# Reading a nanobody interface on a Pseudomonas protein

Target, an ABC transporter substrate-binding protein from Pseudomonas (possibly one domain): MQRLSFETGHFSRCWEISAEHLPEDVLNQLFLMRTDLHALQLEFFENANQSVIGCKLRNTPWTDQHLDLFNTSSAELRQQQLDYGLPAELVEILHLAGQADVRFLLFDPDAALLDGLPVFKDVA

Starting binder, a nanobody: QVQLVESGGGLVQAEGSLRLSCLVSGDVDFNNSMGWYRQAPGKQREFVARIYGNFMKKYADSVRGRFTISKDNSKKTLYLQMGSLQPEDTAVYYCRLLAPETYWGQGTQVTVSS

Co-folded model of the target and the binder:
């Protein structure tokens, strides 16, 4: 009889961060654009109740050594993401997560603010 | 083409409640960011609440815990449930839609008496 434990599973990192680290128009675009951006190593998704929006990061960690297996580099991936039209605010967060081998990044209104990330307050 | 029409404002005593409605007409994706703003006499318009999609909600600190934003996609209507109202909540309340340009309603007056 085999005993189940967490040590026999595959684990991925998930980073839950506050949605206030993105501007309104960026968040609005993510809720409208739930696309697989395979060439950019991204797949955006949301839960069924649209309470959280997230992104699966493919081929992490986004270090040059690892990305060389896929014929690219961290700098090249960043530039491709910017050239596609992803806002710089989002791309910076994606690379912090990607370099840390985070597979799932979640933007959650209930998550704590993180030091060192910009905060976008709502104005009229 | 796109129109926002607020209703549900009025006069209410302090500690009372009101529910504001915003009916949206026109061809828009209801997952666009929608929200409520307010403007008191002699003050700049200020953010009150916003909803992204159906459930991700943000509130101004001054209303957190007292107001609830929601919407009903089948009725194309955005709501603001306002509880524990105080005289400083007296303002014209505006519905707003970002899609991708900004649309505003005409506003509805809320007056809270002491």
């Amino acid at each position: 009889m085999q005993r189940l434990s967490f040590e026999t599973g595959h684990f991925s990192r998930c980073w839950e961060i506050s949605a206030e680290h993105l501007p309104e128009d960026v968040l609005n675009q993510l809720f409208l654009m739930r696309t697989d951006l395979h060439a950019l190593q991204l797949e955006f998704f949301e839960n069924a109740n649209q309470s959280v929006i997230g992104c699966k990061l493919r081929n992490t960690p986004w270090t040059d050594q690892h990305l060389d297996l896929f014929n690219t580099s961290s700098a090249e991936l960043r530039q491709q993401q910017l050239d596609y039209g992803l806002p710089a605010e989002l791309v910076e967060i994606l690379h912090l997560a990607g370099q840390a081998d985070v597979r799932f990044l979640l933007f959650d209104p209930d998550a704590a603010l993180l030091d060192g990330l910009p905060v976008f307050k709502d104005v009229a | 083409q796109v129109q926002l029409v607020e209703s549900g404002g009025g006069l209410v005593q302090a500690e009372g409640s009101l529910r504001l409605s915003c009916l949206v007409s026109g061809d828009v994706d209801f997952n666009n960011s929608m929200g409520w703003y307010r403007q008191a006499p002699g003050k700049q318009r200020e953010f009150v609440a916003r909803i992204y999609g159906n459930f991700m909600k943000k509130y101004a600190d001054s209303v957190r815990g007292r107001f609830t934003i929601s919407k009903d996609n089948s009725k194309k209507t955005l709501y603001l449930q306002m509880g524990s109202l105080q005289p400083e909540d007296t303002a014209v309340y505006y519905c707003r839609l970002l899609a991708p340009e900004t649309y505003w309603g005409q506003g509805t007056q809320v007056t809270v008496s002491s």

The site centered on a helical stretch of the target bearing acidic Glu24 and Asp25, polar Asn28, and hydrophobic Leu27, Phe31 and Leu32. Around it lay the Asn47–Ile53 segment, Phe107, Pro109 and the tail containing Asp122. Numbering was sequential along each chain, not by an antibody scheme.

All structures and outcomes came from computational prediction of the interface, not from measurement. Each variant was compared with the template, the best design up to that point.

## The target helix and the loops facing it

The opening variant changed the binder's asparagine 32 to leucine, tyrosine 52 to valine and leucine 98 to arginine. Asn32 had hydrogen-bonded to target Asn28 and touched target Leu32, Tyr52 had covered target Glu24, Leu27 and Phe31, and Leu98 had rested on target Glu24 and Asp25. The predicted verdict was stabilizing, and this became the template. Binder Leu32 packed against target Asn28 and Leu32, Val52 kept the hydrophobic contacts, and Arg98 formed a salt bridge with target Asp25. The individual contributions could not be separated here.

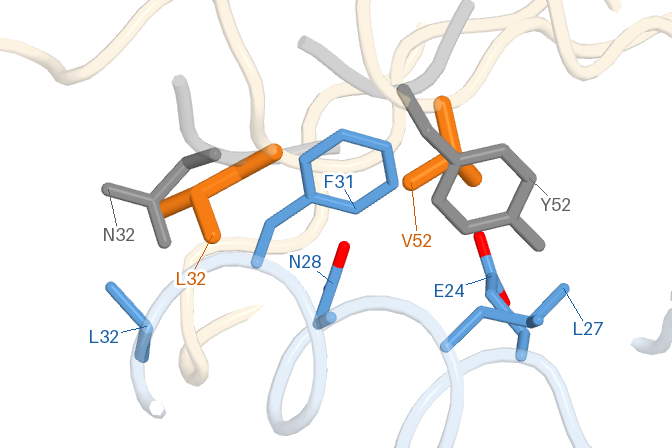
Tyrosine 52 to valine and asparagine 32 to leucine, with old side chains gray, new ones orange, and target Glu24, Leu27, Asn28, Phe31 and Leu32 blue. Each close-up shows one of several predicted models, with close polar atoms joined by dashes; a bond that most other predictions lack is treated as absent in the text.

Changing valine 52 to tyrosine restored the starting residue against target Leu27 and Phe31. Modelled binding worsened. Tyr52 and binder Arg50 both regained target Glu24, while binder Tyr37 lost its packing on target Val123. The compact valine apparently fitted better, despite touching less.

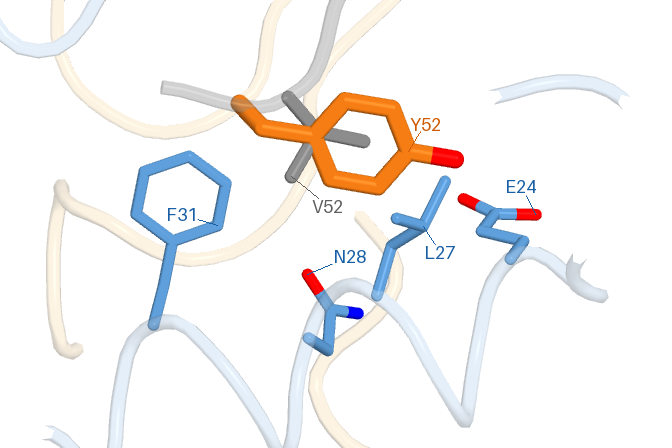
Valine 52 to tyrosine, beside target Glu24, Leu27, Asn28 and Phe31.

Arginine 98, in CDR3, lay against target Glu24 and paired with target Asp25. With its substitution to tryptophan, predicted binding was severely impaired. No reliable complex emerged, plausibly because a bulky, uncharged ring could not complement this acidic patch.

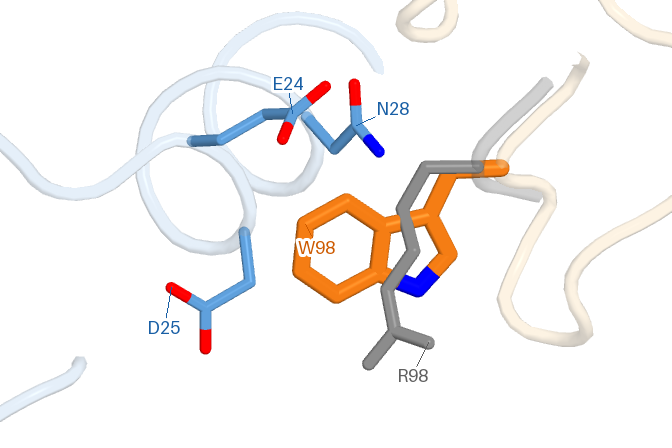
Arginine 98 to tryptophan, near target Glu24, Asp25 and Asn28.

Aspartate 29 to serine altered a CDR1 residue that only grazed target Leu32. This amounted to a neutral substitution for predicted binding, and the template stayed. Ser29 held no lasting contact, consistent with a peripheral position.

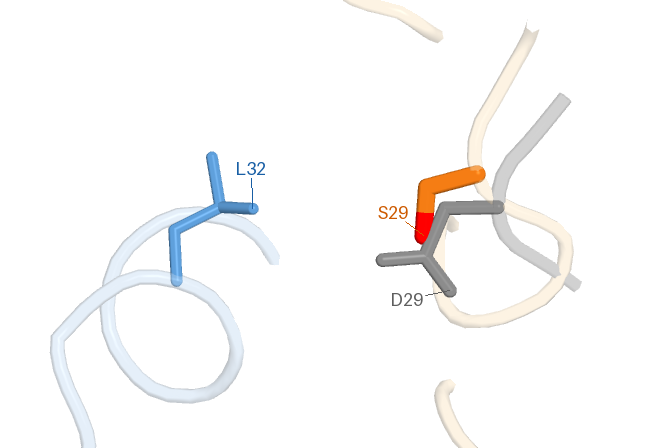
Aspartate 29 to serine, near target Leu32.

## The acidic residues and neighboring surfaces

Arginine 50 to glutamate reversed the charge of a CDR2 residue that had formed a salt bridge with target Asp122. Carrying it, the binder was expected to bind far less well than the template. Its placement became uncertain, probably because a carboxylate near target Asp122 and Glu24 turned attraction into repulsion.

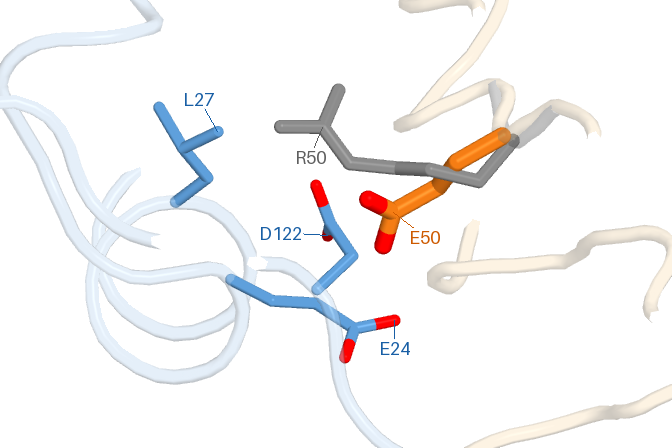
Arginine 50 to glutamate, overlaid on the template's pose, with target Glu24, Leu27 and Asp122.

Another variant combined asparagine 31 to arginine, methionine 56 to leucine and arginine 98 to aspartate. Asn31 had touched target Phe31, Met56 had packed against target Phe31, Phe107 and Pro109, and Arg98 had paired with target Asp25. The computed effect was strongly destabilizing, with no dependable binding geometry. An acid facing Asp25 was a likely liability, although any of the substitutions could have contributed.

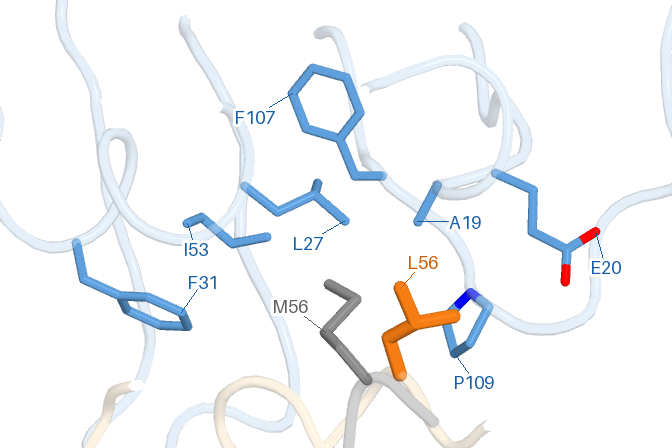
Methionine 56 to leucine, among target residues including Leu27, Phe31, Phe107 and Pro109.

Leucine 32 to methionine came with serine 33 to glycine and arginine 96 to isoleucine. Binder Leu32 had contacted target Asn28 and Leu32, while Ser33 had hydrogen-bonded to target Glu24 and Arg96 had formed a salt bridge with it. The prediction worsened sharply, and the model could not settle on a pose. Stripping polar partners from Glu24 was a plausible cause, though not an isolated one.

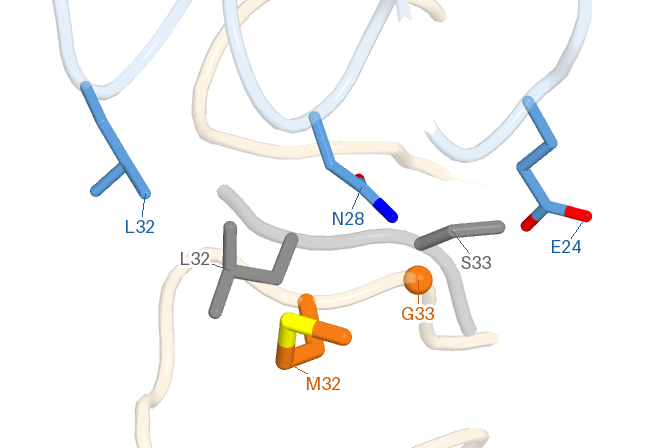
Serine 33 to glycine and leucine 32 to methionine, opposite target Glu24, Asn28 and Leu32.

## The rim of the site and CDR2

Asparagine 54 to glycine removed a side chain that had hydrogen-bonded to target Gln50. Predicted binding was preserved, and the template was kept. Gly54 only brushed Gln50, while binder Arg50 added packing on target Glu24 and Asp122. The hydrogen bond seemed dispensable, or was offset by these shifts.

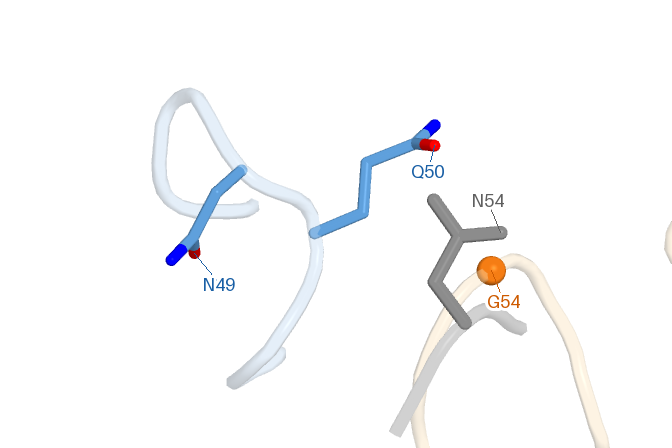
Asparagine 54 to glycine, beside target Asn49 and Gln50.

Aspartate 29 to asparagine revisited the position that skimmed target Leu32. It registered as an upgrade to predicted binding and was carried forward. Asn29 remained marginal, and binder Arg50 gained packing on target Asp122. Serine at 29 had also removed the charge and brought that packing, without benefit, so the contacts did not explain the gain.

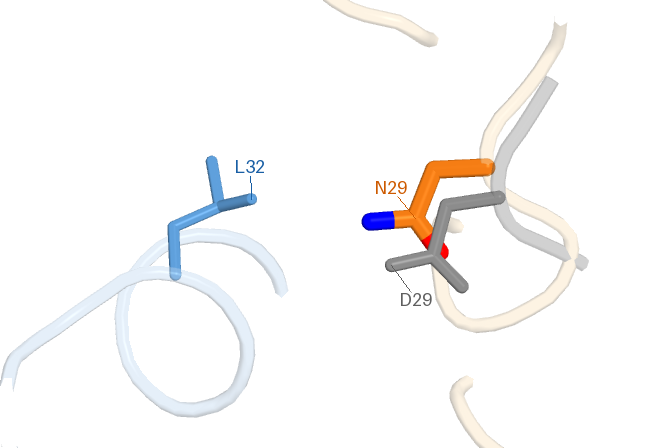
Aspartate 29 to asparagine, near target Leu32.

Arginine 50 to leucine, valine 52 to alanine and phenylalanine 55 to methionine were introduced together. On the target, Arg50 had engaged Glu24 and Asp122, Val52 had touched Leu27 and Phe31, and Phe55 had lain along Asn49, Gln50 and Ser51. Relative to the template, modelled binding fell steeply, and no trustworthy pose remained. Lost charge pairing and reduced hydrophobic bulk may both have mattered.

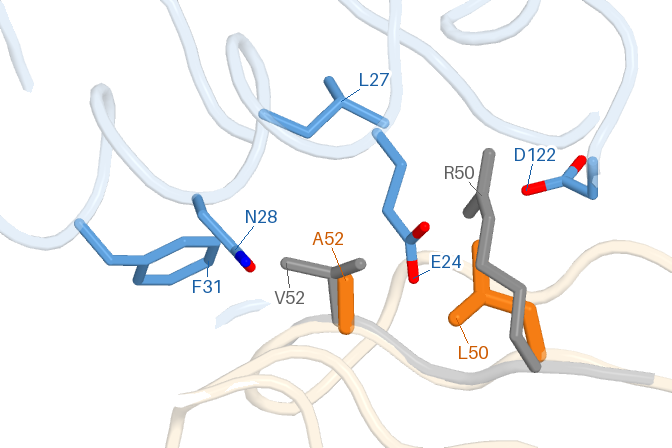
Arginine 50 to leucine and valine 52 to alanine, overlaid on the template's pose, with target Glu24, Leu27, Asn28, Phe31 and Asp122.

Arginine 50 to valine, made alone, replaced the side chain spanning target Glu24 and Asp122. The predicted verdict was heavily destabilizing, with the binder's position unresolved. Valine brought no repulsive charge, so losing arginine's reach and positive charge appeared to be damaging in itself.

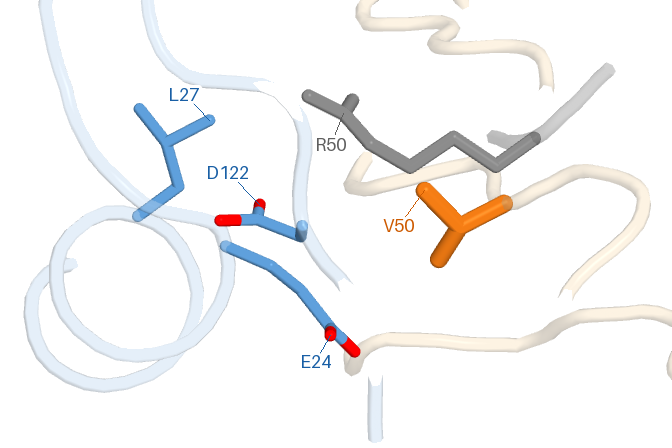
Arginine 50 to valine, with target Glu24, Leu27 and Asp122.

Leucine 32 to phenylalanine accompanied asparagine 54 to glutamate and arginine 98 to phenylalanine. Their former target partners were Asn28 and Leu32, Gln50, and Glu24 and Asp25, respectively. Computed binding worsened greatly. Both rings packed on the same target residues as their predecessors, but the Asp25 salt bridge and Gln50 hydrogen bond disappeared, as did binder Lys58's bond to the target Phe120 backbone. Packing apparently could not replace these polar interactions.

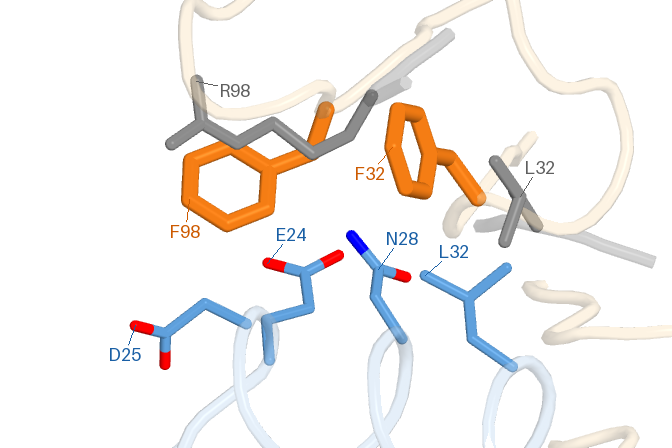
Arginine 98 to phenylalanine and leucine 32 to phenylalanine, along target Glu24, Asp25, Asn28 and Leu32.

A further variant joined arginine 50 to phenylalanine, phenylalanine 55 to tyrosine and methionine 56 to leucine. Arg50 had paired with target Asp122, Phe55 had covered target Asn49 through Ser51, and Met56, in this template, had touched target Ala19 and Ile53. Binding was predicted to be badly impaired, and no convincing complex formed. Losing Arg50 might have sufficed, so little could be concluded about the other substitutions.

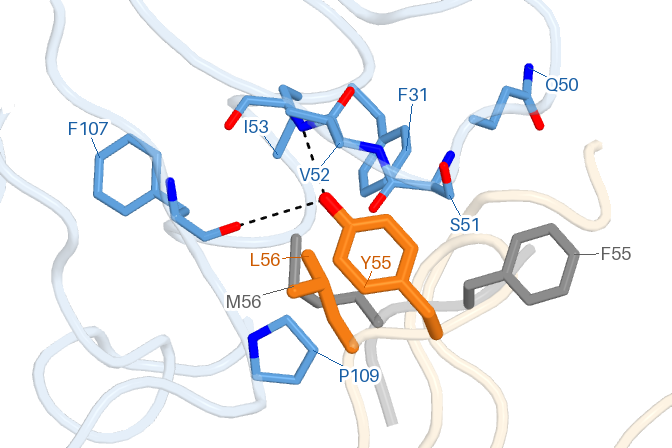
Methionine 56 to leucine and phenylalanine 55 to tyrosine, near target residues including Phe31, Gln50, Ile53 and Phe107.

Asparagine 29 to leucine put a hydrophobic side chain where the amide had grazed target Leu32. This was a downgrade to predicted binding. Leu29 came into no firmer contact, while binder Asn31 and Arg50 lost their packing on target Phe31 and Asp122, respectively. Position 29 may have acted indirectly, through loop shape.

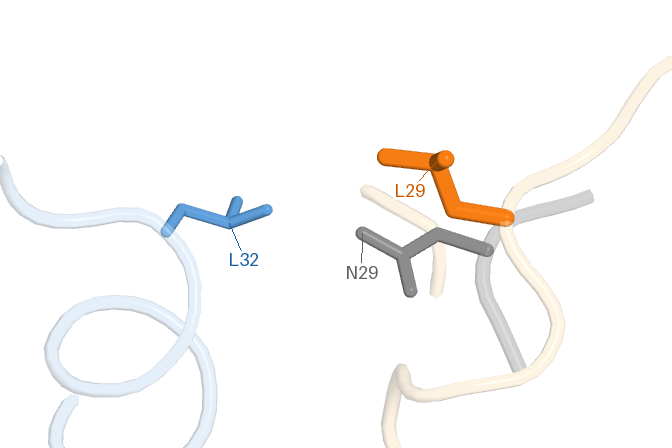
Asparagine 29 to leucine, near target Leu32.

## Around Pro109, the target strands and the helix

Lysine 57 to phenylalanine replaced a CDR2 residue with no persistent target contact. Carrying it, the binder was predicted to bind far better, and it became the template. Phe57 packed against target Pro109, a favorable type of ring contact. Binder Asn31 gained hydrogen bonds to the backbone of target Asn49 and Gln50, and binder Asn54 traded its Gln50 bond for a backbone bond to target Ser51. The new hydrophobic anchor seemed to reseat the neighboring loops.

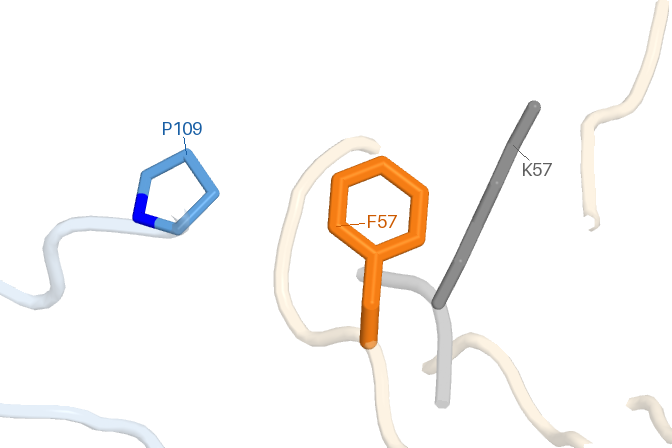
Lysine 57 to phenylalanine, with target Pro109.

Asparagine 31 to aspartate, leucine 32 to phenylalanine and serine 33 to threonine then altered CDR1 together. On the target, Asn31 had bonded to the Asn49 and Gln50 backbone, binder Leu32 had packed on Asn28 and Leu32, and Ser33 had bonded to Glu24. The modelled effect was severely destabilizing and left the pose in doubt. Aspartate lacks asparagine's side-chain hydrogen-bond donor, and the larger neighbors may have crowded the helix, but no single cause was established.

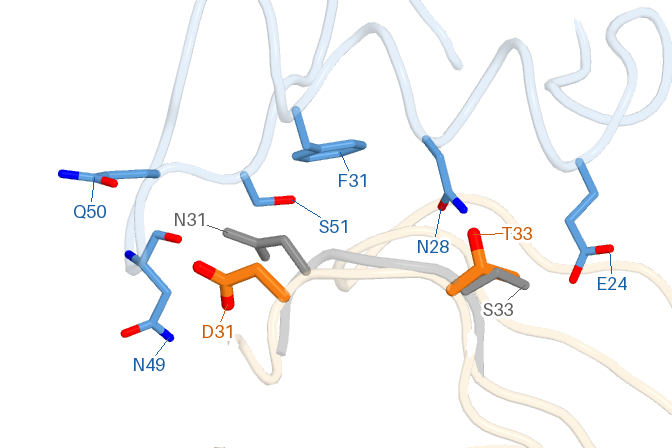
Asparagine 31 to aspartate and serine 33 to threonine, overlaid on the template's pose, with target Glu24, Asn28, Phe31, Asn49, Gln50 and Ser51.

Phenylalanine 55 to tyrosine added a hydroxyl to a ring that now rested on target Ile53. Predicted binding deteriorated markedly. Tyr55 lay instead along target Asn49, Gln50 and Ser51, and the recently gained backbone bonds involving binder Asn31 and Asn54 vanished. The hydroxyl probably suited the hydrophobic spot poorly and displaced the loop.

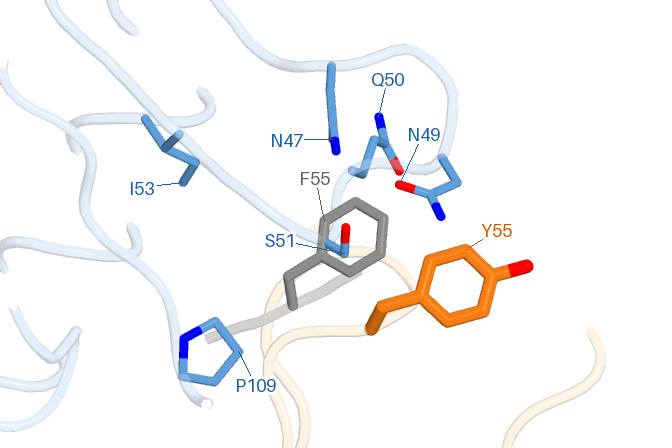
Phenylalanine 55 to tyrosine, near target Asn47, Asn49, Gln50, Ser51, Ile53 and Pro109.

Arginine 98 to phenylalanine, this time alone, removed the salt-bridge partner of target Asp25. Binding was computed to be greatly impaired, with no credible pose. As with tryptophan, an aromatic ring seemed a poor replacement for a positive charge here.

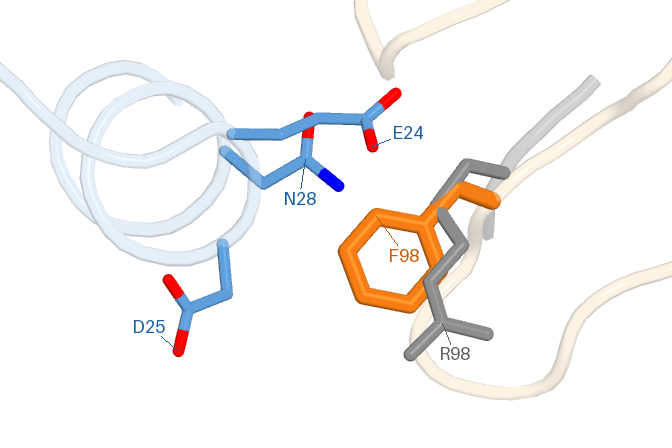
Arginine 98 to phenylalanine, near target Glu24, Asp25 and Asn28.

Methionine 56 to glycine deleted a side chain nestled among target Ala19, Leu27, Leu30, Phe31 and Phe107. The substitution counted as a downgrade to predicted binding. Gly56 kept only faint contact with Ala19, presumably leaving the hydrophobic pocket unfilled.

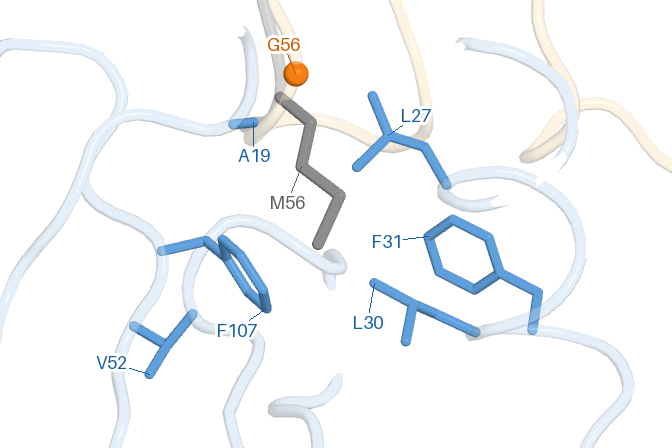
Methionine 56 to glycine, with target Ala19, Leu27, Leu30, Phe31, Val52 and Phe107.

## What the target favored

The best design carried Asn29, Leu32, Val52, Phe57 and Arg98 in place of the starting residues. Its interface was confidently modelled, and its predicted binding was far better than that of the starting binder.

Best design: QVQLVESGGGLVQAEGSLRLSCLVSGDVNFNLSMGWYRQAPGKQREFVARIVGNFMFKYADSVRGRFTISKDNSKKTLYLQMGSLQPEDTAVYYCRLRAPETYWGQGTQVTVSS

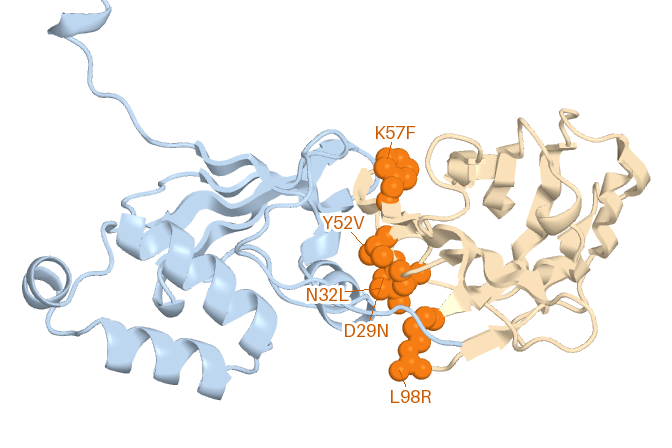
The whole complex, with the target pale blue, the binder pale orange and side chains differing from the start as orange spheres.

The predictions favored positive charge facing the target's acidic residues, most clearly binder Arg50 at Asp122 and Arg98 at Asp25. Binder Ser33 and Arg96 also engaged target Glu24, and binder Lys58 target Asp122, although none was tested alone.

At the hydrophobic surface, they favored compact Val52 against target Leu27 and Phe31, long, flexible Met56 in the pocket, and phenylalanines at 55 and 57 against target Ile53 and Pro109. Binder Asn31 supplied hydrogen bonds to the target backbone, and binder Leu32 packed on the helix. At the rim, asparagine was preferred at 29, while 54 tolerated glycine in an earlier template.

The predictions argued against acidic or hydrophobic replacements for Arg50, aromatic rings at 98, tyrosine at 52 or 55, leucine at 29 and glycine at 56.